Student: The target is a DUF6398 domain-containing protein from Bacillales, possibly just one domain: MKDPKMLEKKEQLLQLVRGFCQEYLDEDYGQLSCKMVEKLGRKRTVPFMSGKLEIWAAGIIHAIGTINFLFDKSFEPYVSVHDICEYYGAAQSTTSQKSKLLRDMFKMGHFGGEFATQVSEQNNPFNKLISVNGIIVSDDFFEK

The starting nanobody is: EVQLVESGGGLVQAGGSLRLSCVASGITVSDHIMAWYRQPPGNERDWVATIDKDEIFYADSVKGRFTVSRDNAKNTLYLQMNSLEPEDTATYYCWDQDNGIWGQGTLVTVSS

Modelled complex:
Amino acid sequence: MKDPKMLEKKEQLLQLVRGFCQEYLDEDYGQLSCKMVEKLGRKRTVPFMSGKLEIWAAGIIHAIGTINFLFDKSFEPYVSVHDICEYYGAAQSTTSQKSKLLRDMFKMGHFGGEFATQVSEQNNPFNKLISVNGIIVSDDFFEK
Amino acid sequence: EVQLVESGGGLVQAGGSLRLSCVASGITVSDHIMAWYRQPPGNERDWVATIDKDEIFYADSVKGRFTVSRDNAKNTLYLQMNSLEPEDTATYYCWDQDNGIWGQGTLVTVSS
Repeated sequence: MKDPKMLEKKEQLLQLVRGFCQEYLDEDYGQLSCKMVEKLGRKRTVPFMSGKLEIWAAGIIHAIGTINFLFDKSFEPYVSVHDICEYYGAAQSTTSQKSKLLRDMFKMGHFGGEFATQVSEQNNPFNKLISVNGIIVSDDFFEK
Repeated sequence: EVQLVESGGGLVQAGGSLRLSCVASGITVSDHIMAWYRQPPGNERDWVATIDKDEIFYADSVKGRFTVSRDNAKNTLYLQMNSLEPEDTATYYCWDQDNGIWGQGTLVTVSS
């Protein structure tokens, strides 16, 4: 039986990440952010049941952004870390800590994993190295 | 708040070596995706190398000659440059990908 409070918090977090992505980013970021929320909600101990949902949302956007070069002005789309933090009312240090936790949890790297955007896949300077070296990022090993 | 300060650049003859340093404040370098870039005179910045935790990646043009390392106690990223060529002449920059922050750069000139 699913916890009604967890389902409520999950829906709120989905709306928070969609809001930023729809306003400042794109559909690709929106889909990836929602995917991460759904994966968090399937864990035995659901992480977003504690702490502020805005901080989780900021961390999710920052985590996905970091591996997709969101903070590099030479890539599109571009937003700053400050823009994310201001939107959610979150401190930059708190956002960075949550982002790092999420990137470790999902083993996020630069190499075309399940949270890579289409634009990042086309423009990532590491794509040539990944193709030549045959490095495959493990997609879906999640402990339940 | 976050600052990256590069040093160690200078004039060196072809075939020589230099070690660049990037001292960070406001972050812990081992926790961030860090990179070296370079900007040859009159050109755009080119990627040189990236370190992400225990993984280090190099551009083809420097592979085998340059080595990235880290000293966590000093919160410092290093670029050891060996077998330098005139084409390596550039301003070298440290980059914190997590924050989108560049250092001020350090000039390396390789003379023939």

Where does it sit?

Tutor: Against the target's helical H62, T66, K100, R103 and D104, and loop residues including F69, D72, H110 and F126. Numbering is sequential along each chain. All structures and binding effects here come from prediction, not experiment. Each mutant is compared with the reference, the best design so far.

Student: Take D to E at position 31 and H to F at 32, in CDR1. D31 rests against target K100, which H32 grazes. Is predicted binding gained or reduced?

Tutor: Greatly reduced. No reliable pose emerges, so new contacts are unknown. Perhaps phenylalanine offers the lysine too little polarity.

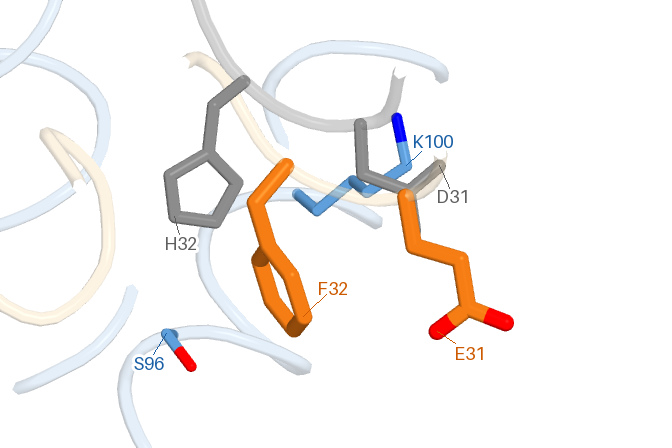
D to E at 31 and H to F at 32 near target S96 and K100, with old side chains gray, new ones orange and target residues blue. Here and below, any dashes link polar atoms that lie close in one sampled model; the description keeps to bonds found in a majority of the models.

Student: Try F to G at position 57, in CDR2, and G to D at 100, in CDR3. F57 lies against target F111; G100 brushes target F71. Is this a worse binder in the model?

Tutor: Yes, worse, and its placement is uncertain. Glycine probably forfeits the hydrophobic contact at 57.

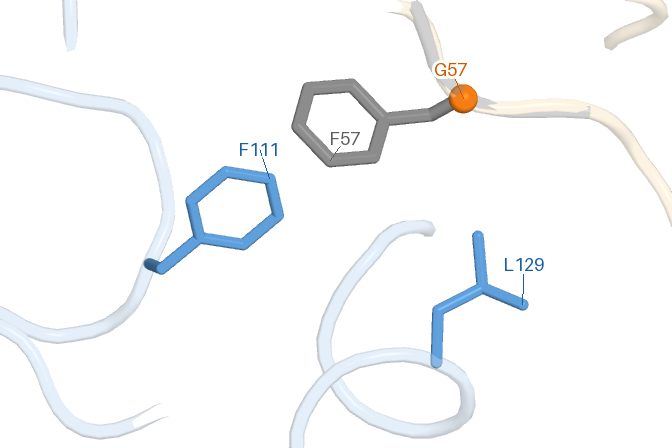
F to G at 57, overlaid on the reference pose, with target F111 and L129.

Student: What about F to W at position 57 with D to H at 98? In CDR3, D98 salt-bridges target R103, and its backbone hydrogen-bonds target H62. Is this mutant predicted to be worse at binding?

Tutor: Yes, worse, with no dependable pose. Histidine lacks the negative charge that suits arginine, and tryptophan may be too bulky.

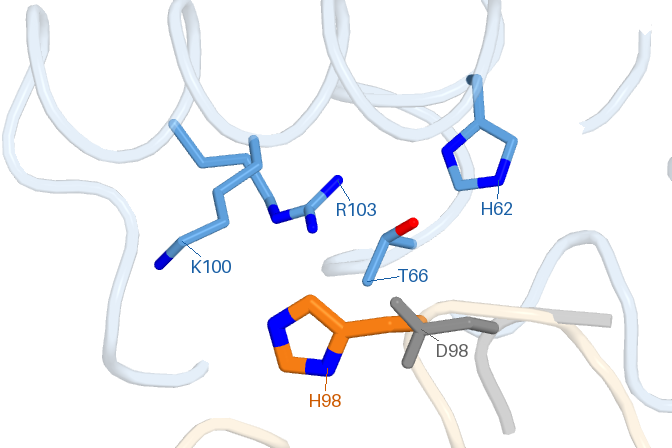
D to H at 98, with target H62, T66, K100 and R103.

Student: Consider K to L at position 53 and Q to F at 97. K53 salt-bridges target D104; Q97 hydrogen-bonds the target's H110 and T66 backbone and leans on F69. How should this rank?

Tutor: Far below the reference in predicted binding, without a settled pose. Neither hydrophobic side chain can supply those polar bonds, a likely cause.

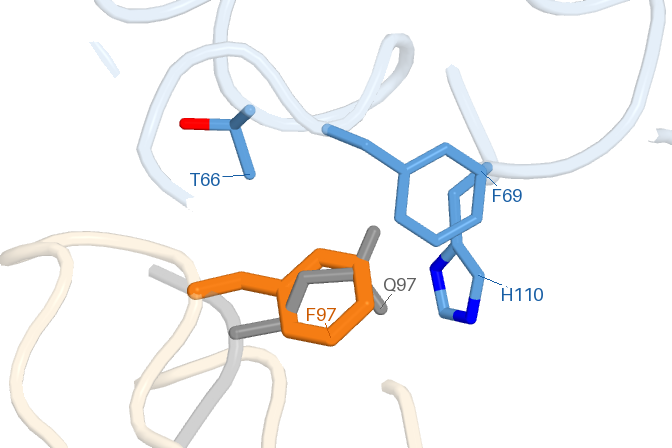
Q to F at 97, with target T66, F69 and H110.

Student: Take E to V at position 55, which has no lasting target contact, and D to Y at 98, the partner of target R103. Does modelled binding rise or fall?

Tutor: It falls sharply, and the pose is unresolved. Losing the acid at 98 is the likelier culprit.

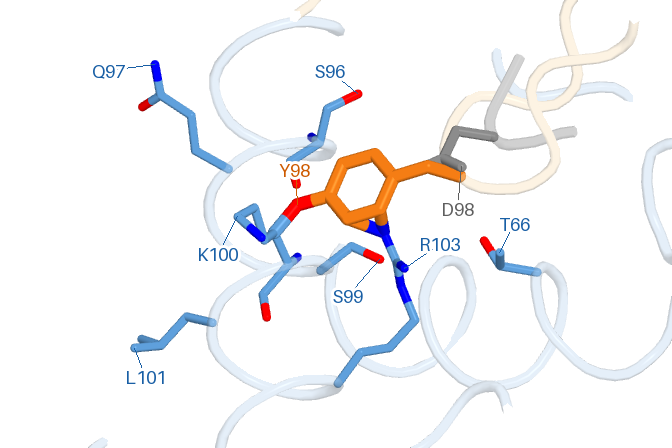
D to Y at 98, with target residues including T66, K100 and R103.

Student: Suppose we combine D to E at position 52, F to S at 57 and D to A at 98. D52 skims target H110; the others meet F111 and R103. Is this expected to be a worse binder?

Tutor: Yes, much worse, with no trustworthy pose. Giving up both a hydrophobic contact and a salt bridge could mask whatever E52 does.

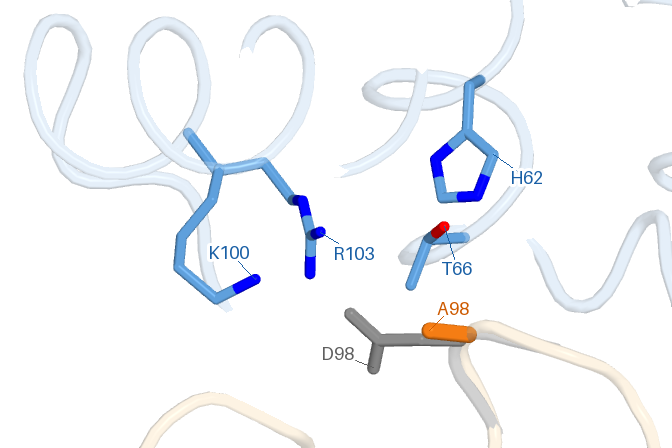
D to A at 98, overlaid on the reference pose, with target H62, T66, K100 and R103.

Student: And I to P at position 33, with F to G at 57? The old residues press on target H110 and F111, respectively. Is predicted binding worse?

Tutor: Yes, far worse, and no clear pose forms. Proline may distort CDR1 while glycine strips away packing.

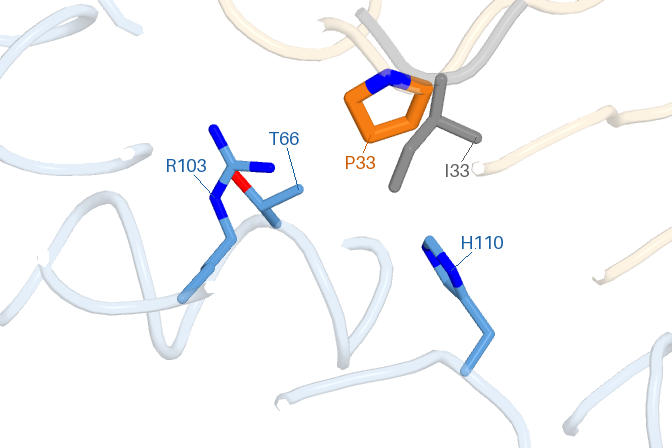
I to P at 33, with target T66, R103 and H110.

Student: Try K to R at position 53, opposite target D104, and Q to L at 97, which bonds to target T66 and H110. Where does the prediction rank it?

Tutor: Below the reference, with uncertain placement. Arginine keeps the charge, so suspicion falls on losing glutamine's amide.

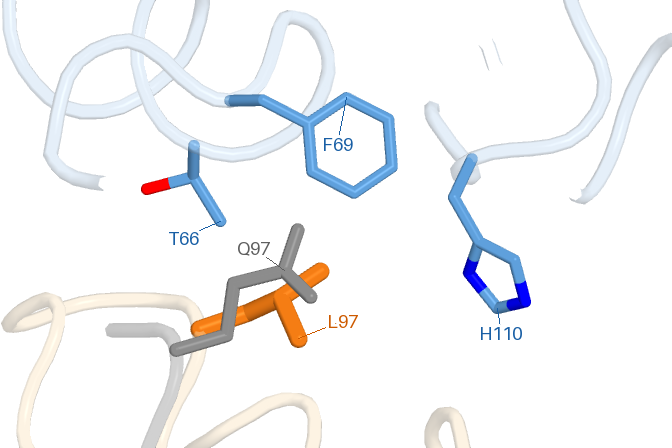
Q to L at 97, with target T66, F69 and H110.

Student: Take F to Y at position 57, beside target F111, and G to F at 100, near target F71. Is computed binding gained or reduced?

Tutor: Heavily reduced, with no credible pose. The added hydroxyl may fit poorly, or position 100 may need glycine's smallness and flexibility.

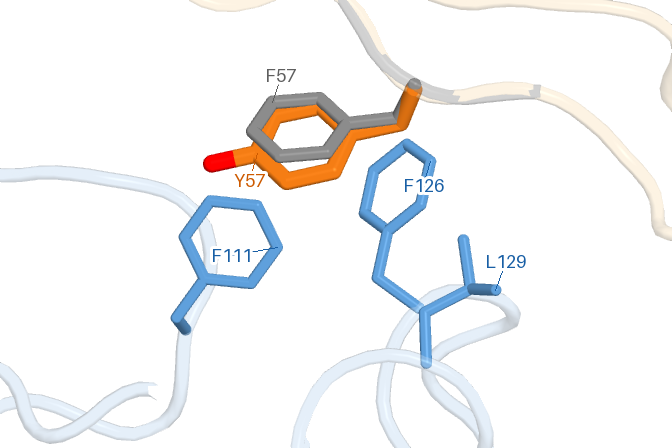
F to Y at 57, overlaid on the reference pose, with target F111, F126 and L129.

Student: Consider D to E at position 52, F to L at 57 and D to E at 98. The old residues graze target H110, touch F111 and bind H62 and R103, respectively. Is this a worse binder in the model?

Tutor: No, it binds far better and becomes the reference. E52 packs against target G109 and H110, hydrogen-bonding the histidine's side chain and backbone. L57 settles against H110, and binder Q97 gains a bond to that backbone. E98 keeps the H62 bond, packs against T66 and R103, and salt-bridges both K100 and R103. Glutamate's extra carbon plausibly provides the reach, though the three mutations share the credit.

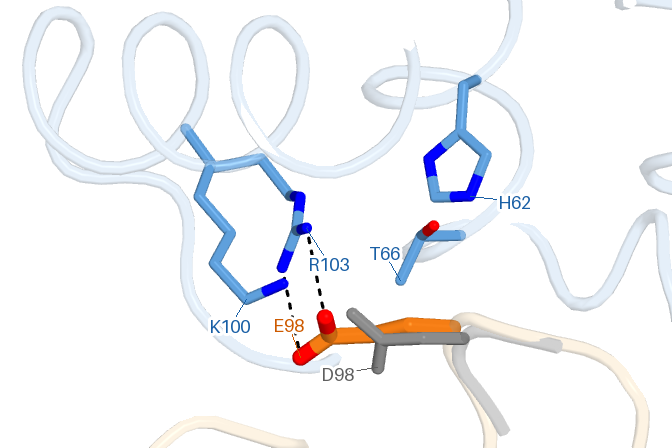
D to E at 98, with target H62, T66, K100 and R103.

Student: From there, try E to K at position 52 and G to M at 100. E52 holds target G109 and H110; G100 lies near target F71. Is this mutant predicted to bind worse?

Tutor: Yes, far worse, with no reliable pose. Lysine cannot accept hydrogen bonds as glutamate does, and methionine may crowd CDR3.

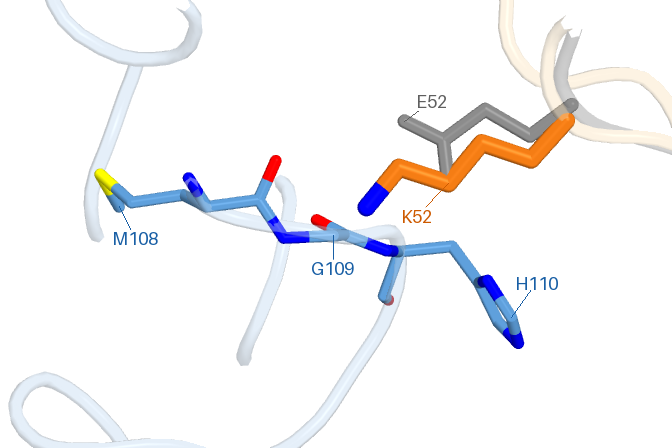
E to K at 52, overlaid on the reference pose, with target M108, G109 and H110.

Student: What about I to L at position 33, Y to W at 58 and W to Q at 95? I33 contacts target H110, W95 contacts target D72, and Y58 has no steady partner. How should it rank?

Tutor: Far below the reference computationally, with its pose in doubt. Losing the broad ring at 95 or reshaping 33 could spoil the fit.

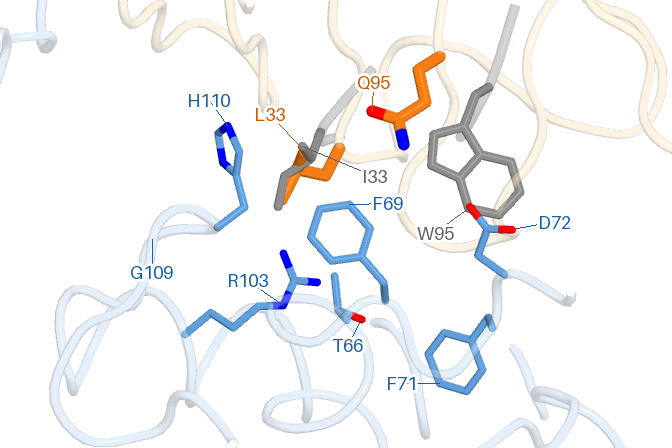
I to L at 33 and W to Q at 95, with target residues including F69, D72 and H110.

Student: Take D to S at position 31 and H to N at 32. In this reference, D31 only brushes target K100, while H32 hydrogen-bonds it. Is predicted binding gained or reduced?

Tutor: Gained, and both mutations carry forward. S31 still brushes K100 and N32 keeps the hydrogen bond, so the contacts don't explain the gain.

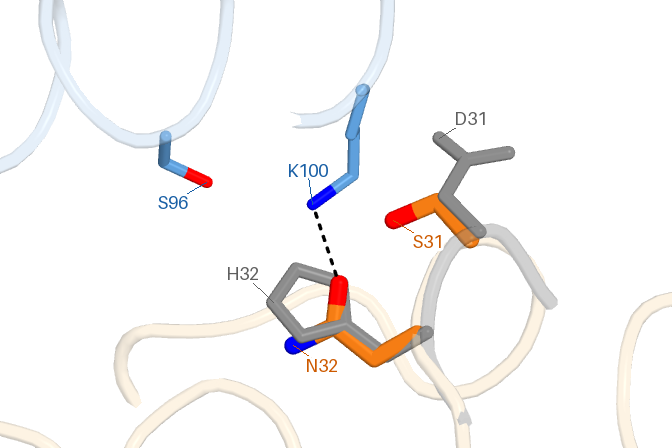
D to S at 31 and H to N at 32, with target S96 and K100.

Student: Try L to I at position 57 and A to L at 59. L57 now just grazes target H110, and A59 has no stable contact. Is this expected to be a worse binder?

Tutor: No, it binds better and is the new reference. I57 packs against target H110 and F126, perhaps because its branching fits between the rings. L59 makes no steady contact, but could contribute indirectly.

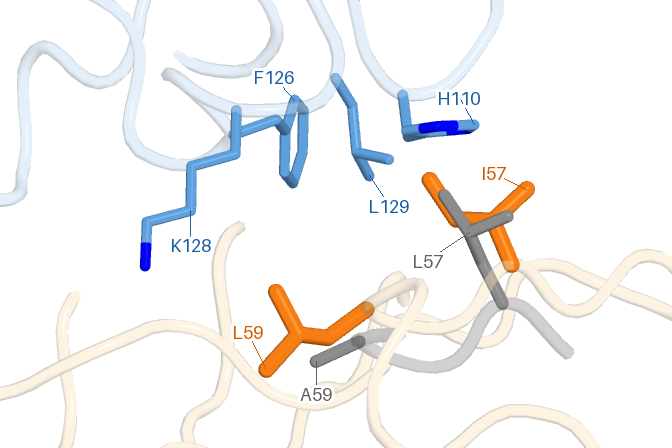
L to I at 57 and A to L at 59, with target H110, F126, K128 and L129.

Student: Consider L to A at position 59, which lacks a partner, and E to D at 98, which bridges target K100 and R103. Is modelled binding worse?

Tutor: Yes, worse. D98 keeps the H62 bond and R103 bridge but loses the K100 bridge and the packing against T66 and R103. Binder S31 and E52 gain hydrogen bonds to target K100 and H110, apparently not enough. The shorter acid is the likely cause, though 59 changes too.

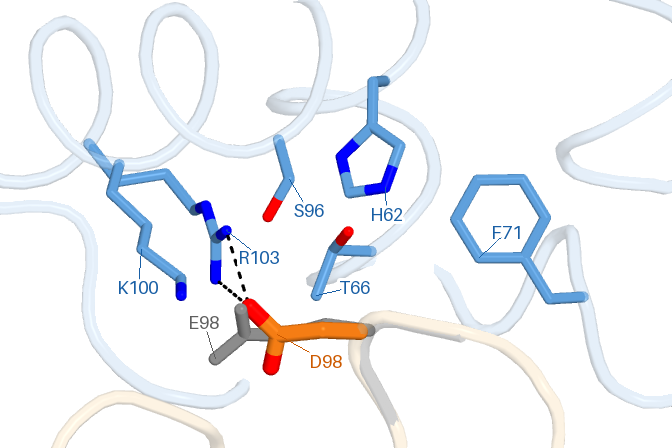
E to D at 98, with target H62, T66, F71, S96, K100 and R103.

Student: Which design comes out best?

Tutor: The one with S31, N32, E52, I57, L59 and E98, predicted to bind far better than the start, with a confident interface: EVQLVESGGGLVQAGGSLRLSCVASGITVSSNIMAWYRQPPGNERDWVATIEKDEIIYLDSVKGRFTVSRDNAKNTLYLQMNSLEPEDTATYYCWDQENGIWGQGTLVTVSS

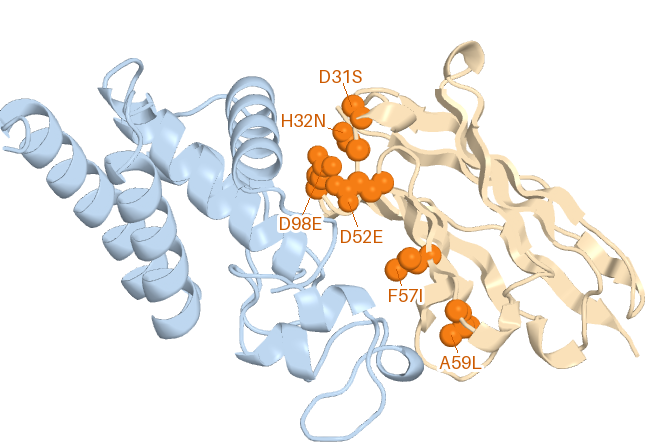
The final complex, target pale blue and binder pale orange, with side chains that differ from the start as orange spheres.

Student: So what does this target want?

Tutor: The predictions favor complementary charges: glutamate at binder position 98, long enough to reach target K100 and R103, and K53 opposite target D104. They favor hydrogen bonding from binder N32 to target K100, from E52 to the H110 backbone, and from Q97 to the T66 and H110 backbones.

For packing, they favor a branched aliphatic residue at 57 against target H110 and F126, binder I33 and T50 against H110, W95 against D72, and framework Y37 and W47 over the target's P125 and F126 patch.

They argue against losing the acid at 98, hydrophobic residues at 97, lysine at 52, tiny or polar residues or larger rings at 57, and replacing binder G100. Since mutations always come in combination here, each single-position preference remains an inference.